Q: What surface of the target, an AlpA family phage regulatory protein from Burkholderiaceae, does this antibody Fv cover?
The target sequence: MATKVAIAQPAGGASLPTPEALPADGFTRWSGLKAFVPFSRETLRKRELEGRFPRRVHLGSARCAAWPNREIHRWLSDPAGYRAPEAA
The starting heavy and light chains: VH: EVQLVESGGGLVKPGGSLRLSCAASGYTFSSYGIHWVRQAPGKGLEWIGYIMIFADIAHYNEKFKTRFTISVDKAKNSAYLQMNSLRAEDTAVYYCTRFDFALIALDYWGQGTLVTVSS VL: DIQMTQSPSSLSASVGDRVTITCRASEDIDSRLAWYQQKPGKVPKLLIYDASSLQTGVPSRFSGTGSGTDYTLTISSLQPEDVATYFCQQLNAFSSTFGQGTKLEIK

Structure prediction before any mutation:
């Protein structure tokens, strides 16, 4: 089963828009995040605990982890310099 | 229909510069990435680098990082490869190819443009 | 940088044979691996993405397996039109590497 982003239709006219690869707002789960990070899920967890990667949140289901898109964008713009916000 | 068309290849002397263009059409340009890949005559595929268009962030093969630059013009749905200090070993067909973040793969390839570096 | 070692570098097989091509990464690439087919005189074409997922329009005789560092492309019953060079590629967010290629010929 494909976890898809819809592919633009062939056919010579304007096509249906594809979904945003990484929307500015909202959340992304691991399956979507995998394309934007250079490391394994395990390594991601280690960086997350060190404050070097955005902190996951749990949505709806207590076991449904996702990462805030705004923080993913911040990390993408400066991966080496990224620091997770302090917990309030 | 998704299309990628490379242009700007040609003959250049060692030490020269060349700018390749990749015109994209048939899809939402900013929702994908663009990779540049080259193939020397009779040889395999060599990855040069890529750009995440929505974020305007490029990454490079260390081999090319000091001489090659990838950029985009979102208004023109185009990506560019600026190549400086060219050497004979840079002679190759240069491809631009679309990166689909959902697949984590290069799903559409241009026809390529030939760059020949020779005295 | 992640090294991709592809083997064999060439092979010759008969129509109907089961063909396997392997690709080994120098470190765990978490299935960020694609396979491409390049027929003589043509541009590369995506066959397999995410290590094992078959691209639309690719015949079901092609399959991919593997995880971690070791990956395999299989052609279950070789056809004449499968004469090509096959490449694996690792794709992470910061870098990518192609294997050296495997040239497949029909006996």
């Amino acid at each position: 089963m494909a976890t898809k982003v819809a592919i633009a239709q062939p056919a010579g006219g304007a096509s249906l828009p594809t979904p945003e690869a990484l929307p500015a707002d909202g959340f992304t789960r691991w399956s979507g995040l995998k394309a934007f990070v250079p490391f394994s899920r395990e390594t991601l967890r280690k960086r997350e605990l060190e404050g070097r990667f955005p902190r996951r949140v749990h949505l709806g289901s207590a076991r449904c982890a996702a990462w805030p898109n705004r923080e993913i964008h911040r990390w993408l713009s400066d991966p080496a310099g990224y620091r997770a916000p302090e917990a309030a | 229909e998704v299309q990628l068309v490379e242009s700007g290849g040609g003959l250049v002397k060692p030490g020269g510069s060349l700018r390749l263009s990749c015109a994209a059409s048939g899809y939402t340009f900013s929702s994908y990435g663009i990779h540049w890949v080259r193939q020397a005559p009779g040889k395999g595929l060599e990855w040069i680098g890529y750009i995440m268009i929505f974020a305007d962030i490029a990454h490079y093969n260390e081999k090319f990082k000091t001489r090659f630059t990838i950029s985009v013009d979102k208004a023109k749905n185009s990506a560019y490869l600026q190549m400086n200090s060219l050497r004979a070993e840079d002679t190759a067909v240069y491809y631009c190819t679309r990166f689909d973040f959902a697949l984590i793969a290069l799903d559409y390839w241009g026809q390529g443009t030939l760059v020949t570096v020779s005295s | 940088d992640i090294q991709m070692t592809q083997s064999p570098s060439s092979l010759s097989a008969s129509v109907g044979d089961r063909v396997t091509i392997t690709c080994r990464a120098s470190e765990d690439i978490d299935s960020r691996l694609a396979w491409y087919q390049q027929k003589p005189g043509k541009v590369p074409k995506l066959l397999i993405y995410d290590a094992s997922s078959l691209q639309t329009g690719v015949p079901s005789r092609f399959s991919g397996t593997g995880s971690g560092t070791d990956y395999t492309l299989t052609i279950s019953s070789l056809q004449p039109e499968d004469v090509a060079t096959y490449f694996c590629q690792q794709l992470n967010a910061f870098s990518s590497t192609f294997g050296q290629g495997t040239k497949l010929e029909i006996k």

A: It covers a largely hydrophobic patch formed by the helix carrying K34 to F36, the loop from V37 to S40, the helix from H73 to P79, and the loop from T18 to L22. Antibody residues are marked heavy or light and numbered sequentially along each chain; all others are the target's. Every structure and binding outcome here is a prediction, with no affinity measurement behind it.

Q: How does heavy I57L with light N92L compare with the start?

A: It outperforms the start in silico and becomes the incumbent, the design to beat. Heavy 57, in CDR-H2, still rests on L76, and light 92, in CDR-L3, on P38. Light A93 gains a backbone-to-backbone hydrogen bond with V37, and light F94 reaches L76. Leucine plausibly suits the nonpolar proline ring better than asparagine does, but either substitution could be responsible.

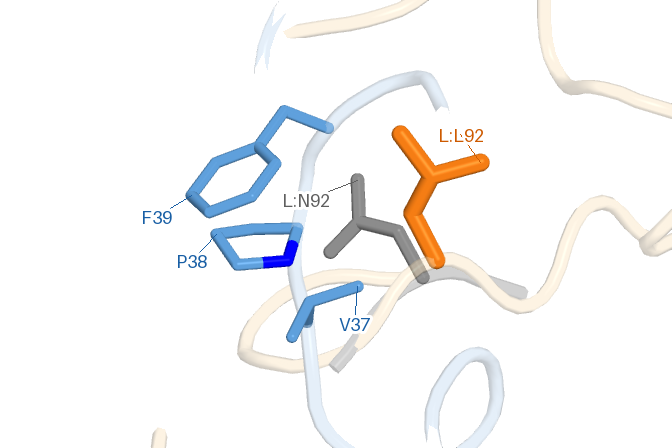
Light N92L beside V37, P38 and F39, with the old side chain gray, the new one orange and target residues blue. In every panel, a dashed line is a polar contact in that particular model; the text follows the consensus of the predictions, so the two can differ.

Q: What about heavy Y32N with light R32W?

A: This mutant underperforms the incumbent badly in silico, with no reliable binding pose. Heavy Y32, in CDR-H1, only grazes T18, whereas light R32, in CDR-L1, lies against K34 and hydrogen-bonds to the backbone of K34, V37 and F39. Tryptophan cannot reproduce arginine's spread of donors, making it the likelier cause.

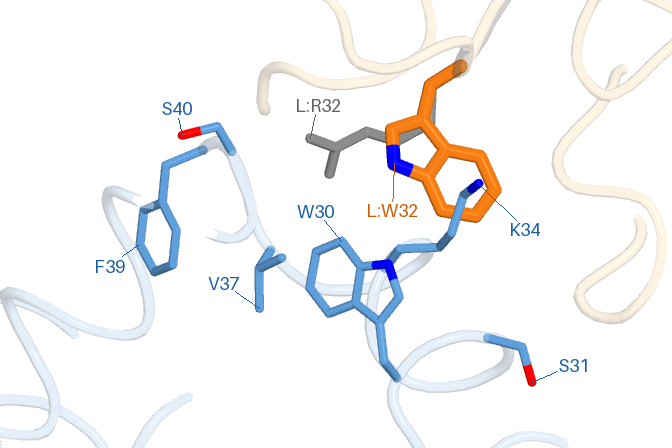
Light R32W laid onto the earlier pose, near K34, V37 and F39.

Q: And light A93L?

A: In silico it underperforms by a wide margin. The alanine nestles against F36 and V37 while its backbone bonds to V37; with leucine, the model cannot place the antibody confidently. So close an approach probably leaves little room for a larger side chain.

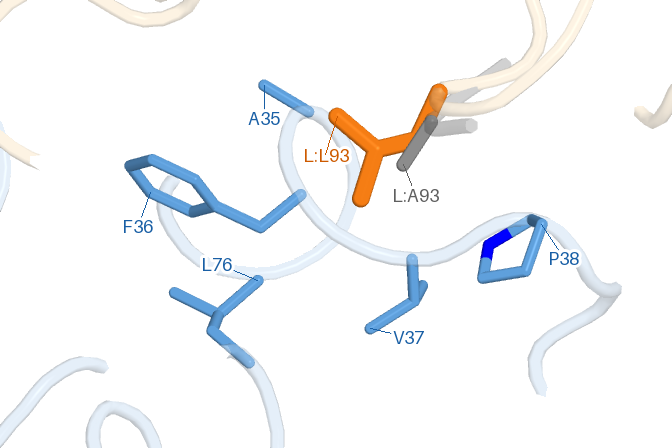
Light A93L with F36, V37 and P38.

Q: How does heavy F54Y with light L92E fare?

A: It heavily underperforms in silico, and no dependable pose emerges. Heavy F54, in CDR-H2, sits among A21, L22, F36 and H73, while light L92 covers P38. A hydroxyl and a carboxylate may each be costly to bury against these mostly nonpolar partners, though their effects cannot be separated.

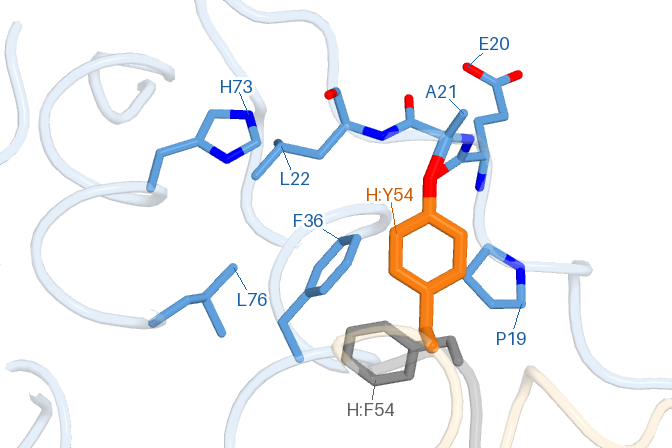
Heavy F54Y among A21, L22, F36 and H73.

Q: What does heavy S31N do?

A: It outperforms the incumbent in silico and is carried forward. The CDR-H1 serine merely brushes T18 through A21, but asparagine hydrogen-bonds to the backbone of T18 and P19. Its longer reach apparently turns a loose contact into a specific one.

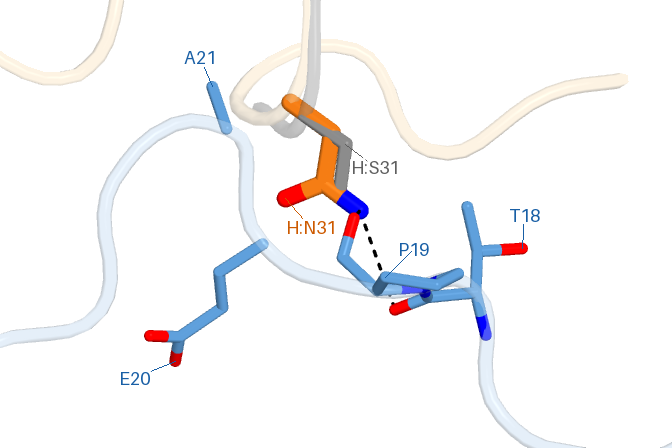
Heavy S31N beside the loop from T18 to A21.

Q: And light L92G?

A: The mutant underperforms sharply in silico, leaving the pose uncertain. Glycine removes the side chain covering P38 and may loosen CDR-L3. Both asparagine and leucine make that contact, so some bulk seems necessary here.

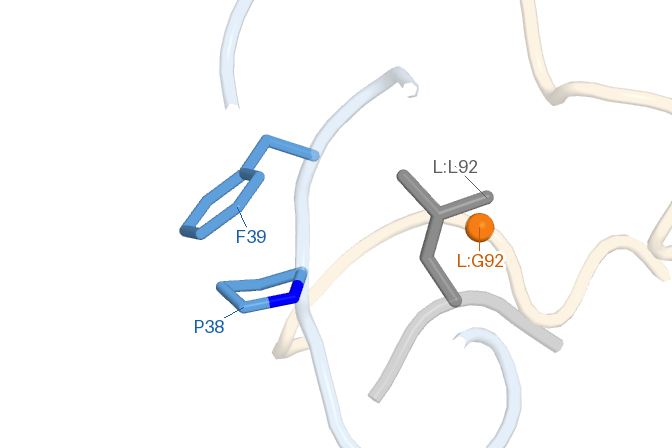
Light L92G laid onto the earlier pose, near P38 and F39.

Q: What happens with light D28T/F94M?

A: The pair greatly underperforms in silico and yields no trustworthy pose. Light D28, in CDR-L1, hardly meets S40, while light F94, in CDR-L3, contacts P38, W75, L76 and P79. Flexible methionine may fill that site less well than a flat ring, although the threonine could also contribute.

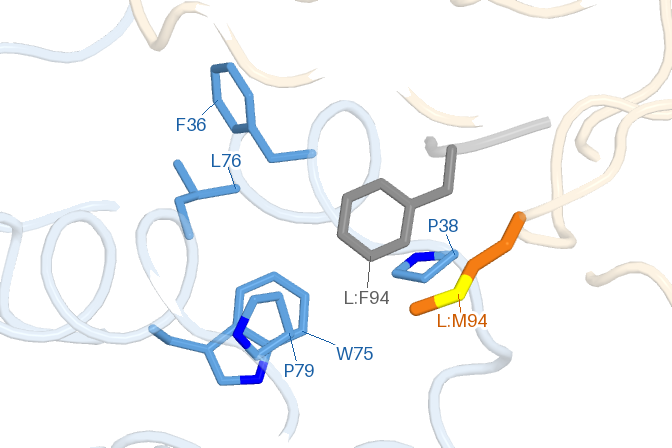
Light F94M among P38, W75, L76 and P79.

Q: How about heavy F54S/I104L?

A: In silico, this mutant underperforms severely, without a settled pose. Serine gives up the ring that contacts A21, L22, F36, H73 and L76, probably the greater loss. Leucine also shifts the branching of the CDR-H3 side chain lying against K34 and A35, with unknown effect.

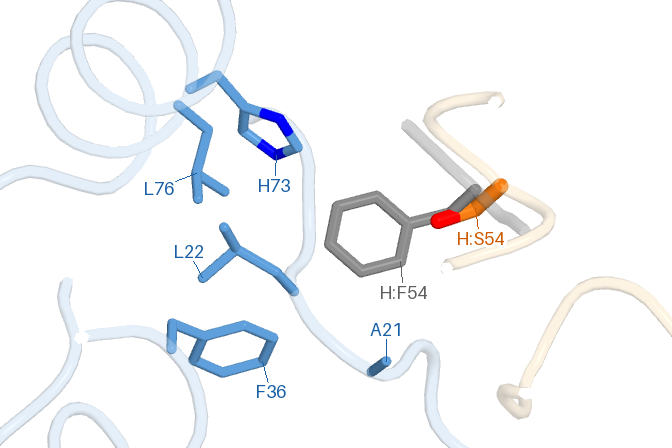
Heavy F54S laid onto the earlier pose, near A21, L22, F36, H73 and L76.

Q: What of light A93L/F94W?

A: It underperforms the incumbent by far in silico. Light L93 loses alanine's contacts with F36 and V37, including the backbone bond, and just skims P38. Light W94 keeps P38, W75 and P79 but loses L76. Hydrogen bonds also vanish from heavy N31 to T18 and from light D30 to W30 and K34. This fits crowding at light 93, which tryptophan does not rescue.

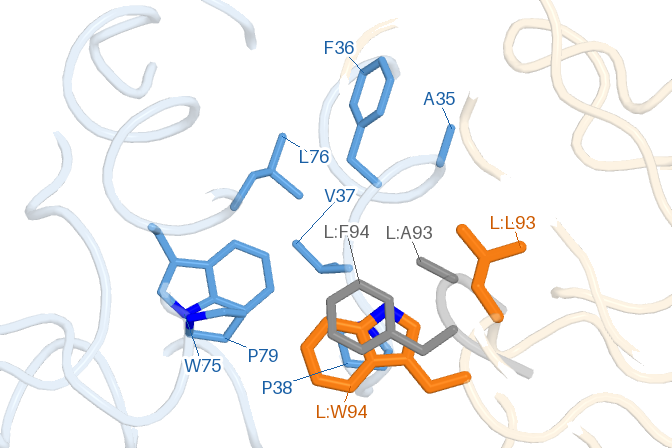
Light A93L/F94W with F36, V37, P38, W75, L76 and P79.

Q: And heavy G33A with light D28N?

A: Together they outperform in silico, giving a new incumbent. Light N28 settles against S40, which the aspartate scarcely reaches. Light D30 trades its hydrogen bond to W30 for one to the R41 backbone and also meets S40. Heavy 33, in CDR-H1, has no consistent target contact before or after. Alanine might steady that loop, or the neutral amide might let CDR-L1 sit closer; neither is tested alone.

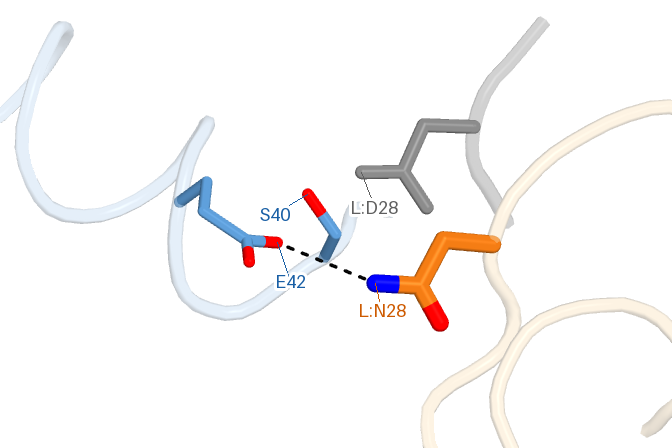
Light D28N near S40 and E42.

Q: How does heavy A102S with light A93P compare?

A: It substantially underperforms in silico, and its placement is unreliable. Heavy A102, in CDR-H3, touches K4, and serine makes that contact more polar. Proline at light 93 removes the backbone NH and constrains the loop, which could disrupt the close pairing with V37. Either may contribute.

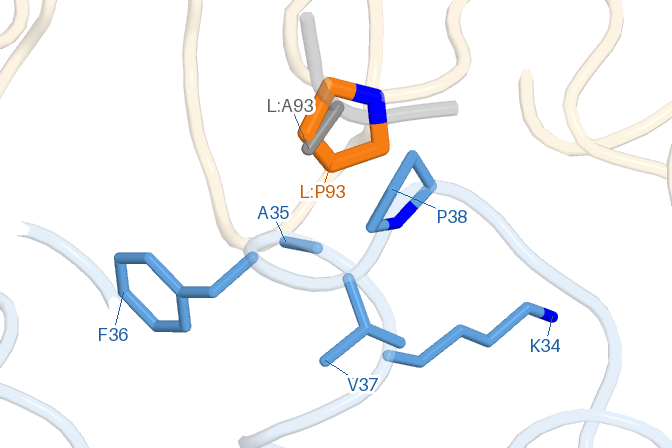
Light A93P beside F36, V37 and P38.

Q: What about light D30K?

A: On its own, this substitution underperforms drastically in silico, with no convincing pose. The CDR-L1 aspartate contacts W30 and S40 and accepts a hydrogen bond from the R41 backbone, while its own backbone bonds to K34. Lysine's side chain cannot accept that bond and brings positive charge near K34 and R41, a likely mismatch.

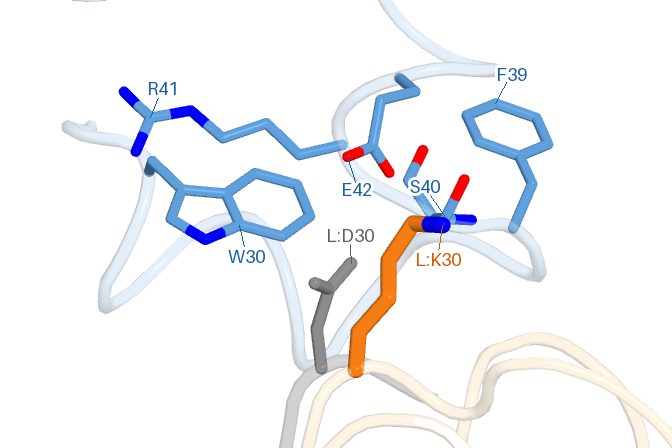
Light D30K laid onto the earlier pose, near W30, S40 and R41.

Q: And heavy F101L with light D50Y?

A: The combination strongly underperforms in silico; the model finds no firm pose. Heavy F101, in CDR-H3, covers A21, A35 and F36, and light D50, in CDR-L2, forms a salt bridge with K34. Leucine offers less surface and tyrosine lacks the charge, so either loss could explain the result.

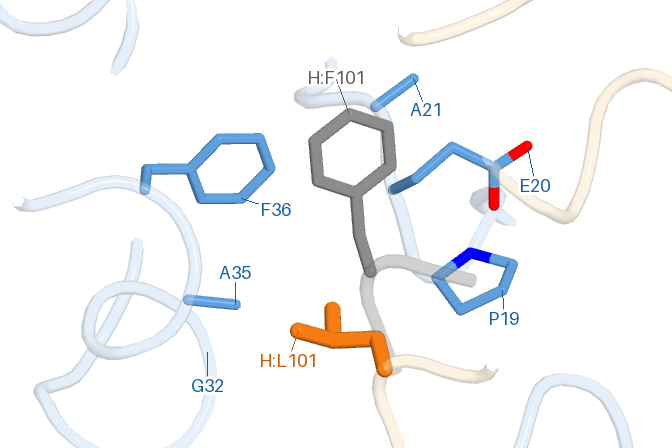
Heavy F101L near A21, A35 and F36.

Q: How does heavy L57E with light R32Q do?

A: It underperforms in silico by a large margin, and the pose is unresolved. Glutamate replaces a hydrophobic contact on L76 with a charge. Glutamine still donates hydrogen bonds, but is probably too short to span the K34, V37 and F39 backbone as arginine does. Both changes are suspect.

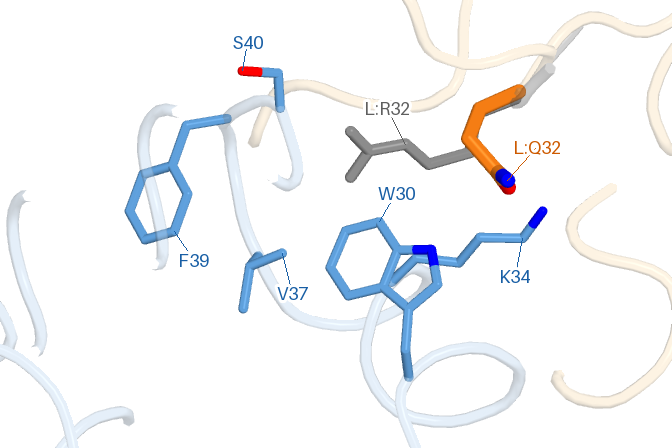
Light R32Q laid onto the earlier pose, near K34, V37 and F39.

Q: What about heavy G26N with light R32P?

A: In silico it underperforms badly, again without a credible pose. Heavy G26, in CDR-H1, has no lasting target contact, though it may shape its loop. Proline eliminates all of light R32's donors. Every mutant replacing this arginine fares poorly, which suggests it matters, although each carries a second substitution.

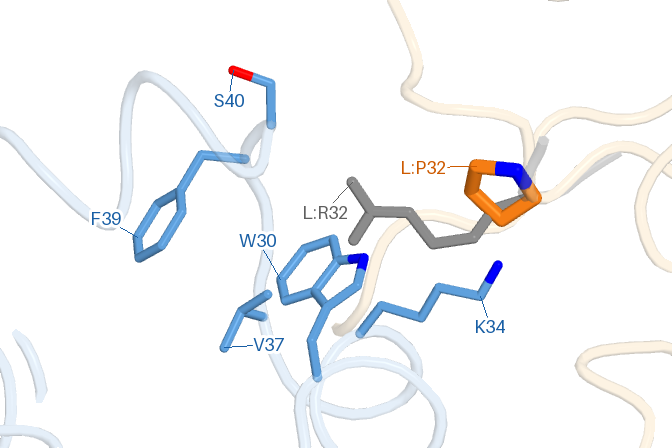
Light R32P laid onto the earlier pose, near K34, V37 and F39.

Q: Which design is best overall?

A: The incumbent with heavy S31N/G33A/I57L and light D28N/N92L far outperforms the start in silico, with moderate confidence in its predicted interface. In this model, heavy N31 keeps its hydrogen bond to T18 but not to P19.
Its sequences: VH: EVQLVESGGGLVKPGGSLRLSCAASGYTFSNYAIHWVRQAPGKGLEWIGYIMIFADLAHYNEKFKTRFTISVDKAKNSAYLQMNSLRAEDTAVYYCTRFDFALIALDYWGQGTLVTVSS VL: DIQMTQSPSSLSASVGDRVTITCRASENIDSRLAWYQQKPGKVPKLLIYDASSLQTGVPSRFSGTGSGTDYTLTISSLQPEDVATYFCQQLLAFSSTFGQGTKLEIK

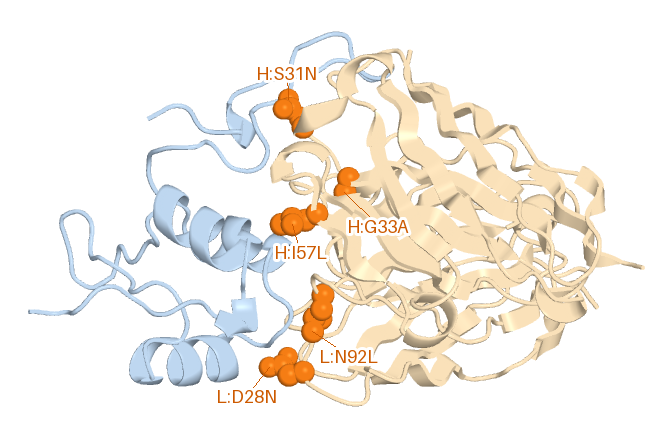
The final complex, with the target pale blue, the binder pale orange and side chains that differ from the start as orange spheres.

Q: What does this target want from a binder?

A: The predictions favor a hydrophobic center with well-placed polar groups around it. That means phenylalanines at heavy 54 and 101 around F36 and at light 94 by W75, with leucines at heavy 57 on L76 and light 92 on P38. Light 93 is best kept as alanine, close to the V37 backbone. The polar contacts come from light R32 to the K34, V37 and F39 backbone, light D50 to the charge of K34, light D30 to the R41 backbone, and heavy N31 to the T18 backbone. Light N28 at S40 and heavy A33 are favored as a pair.

Single substitutions argue most clearly against leucine's bulk at light 93, glycine at light 92 and positive charge at light 30. Paired substitutions warn, less decisively, against replacing light R32 or D50, altering the phenylalanines, or putting acidic side chains on L76 and P38.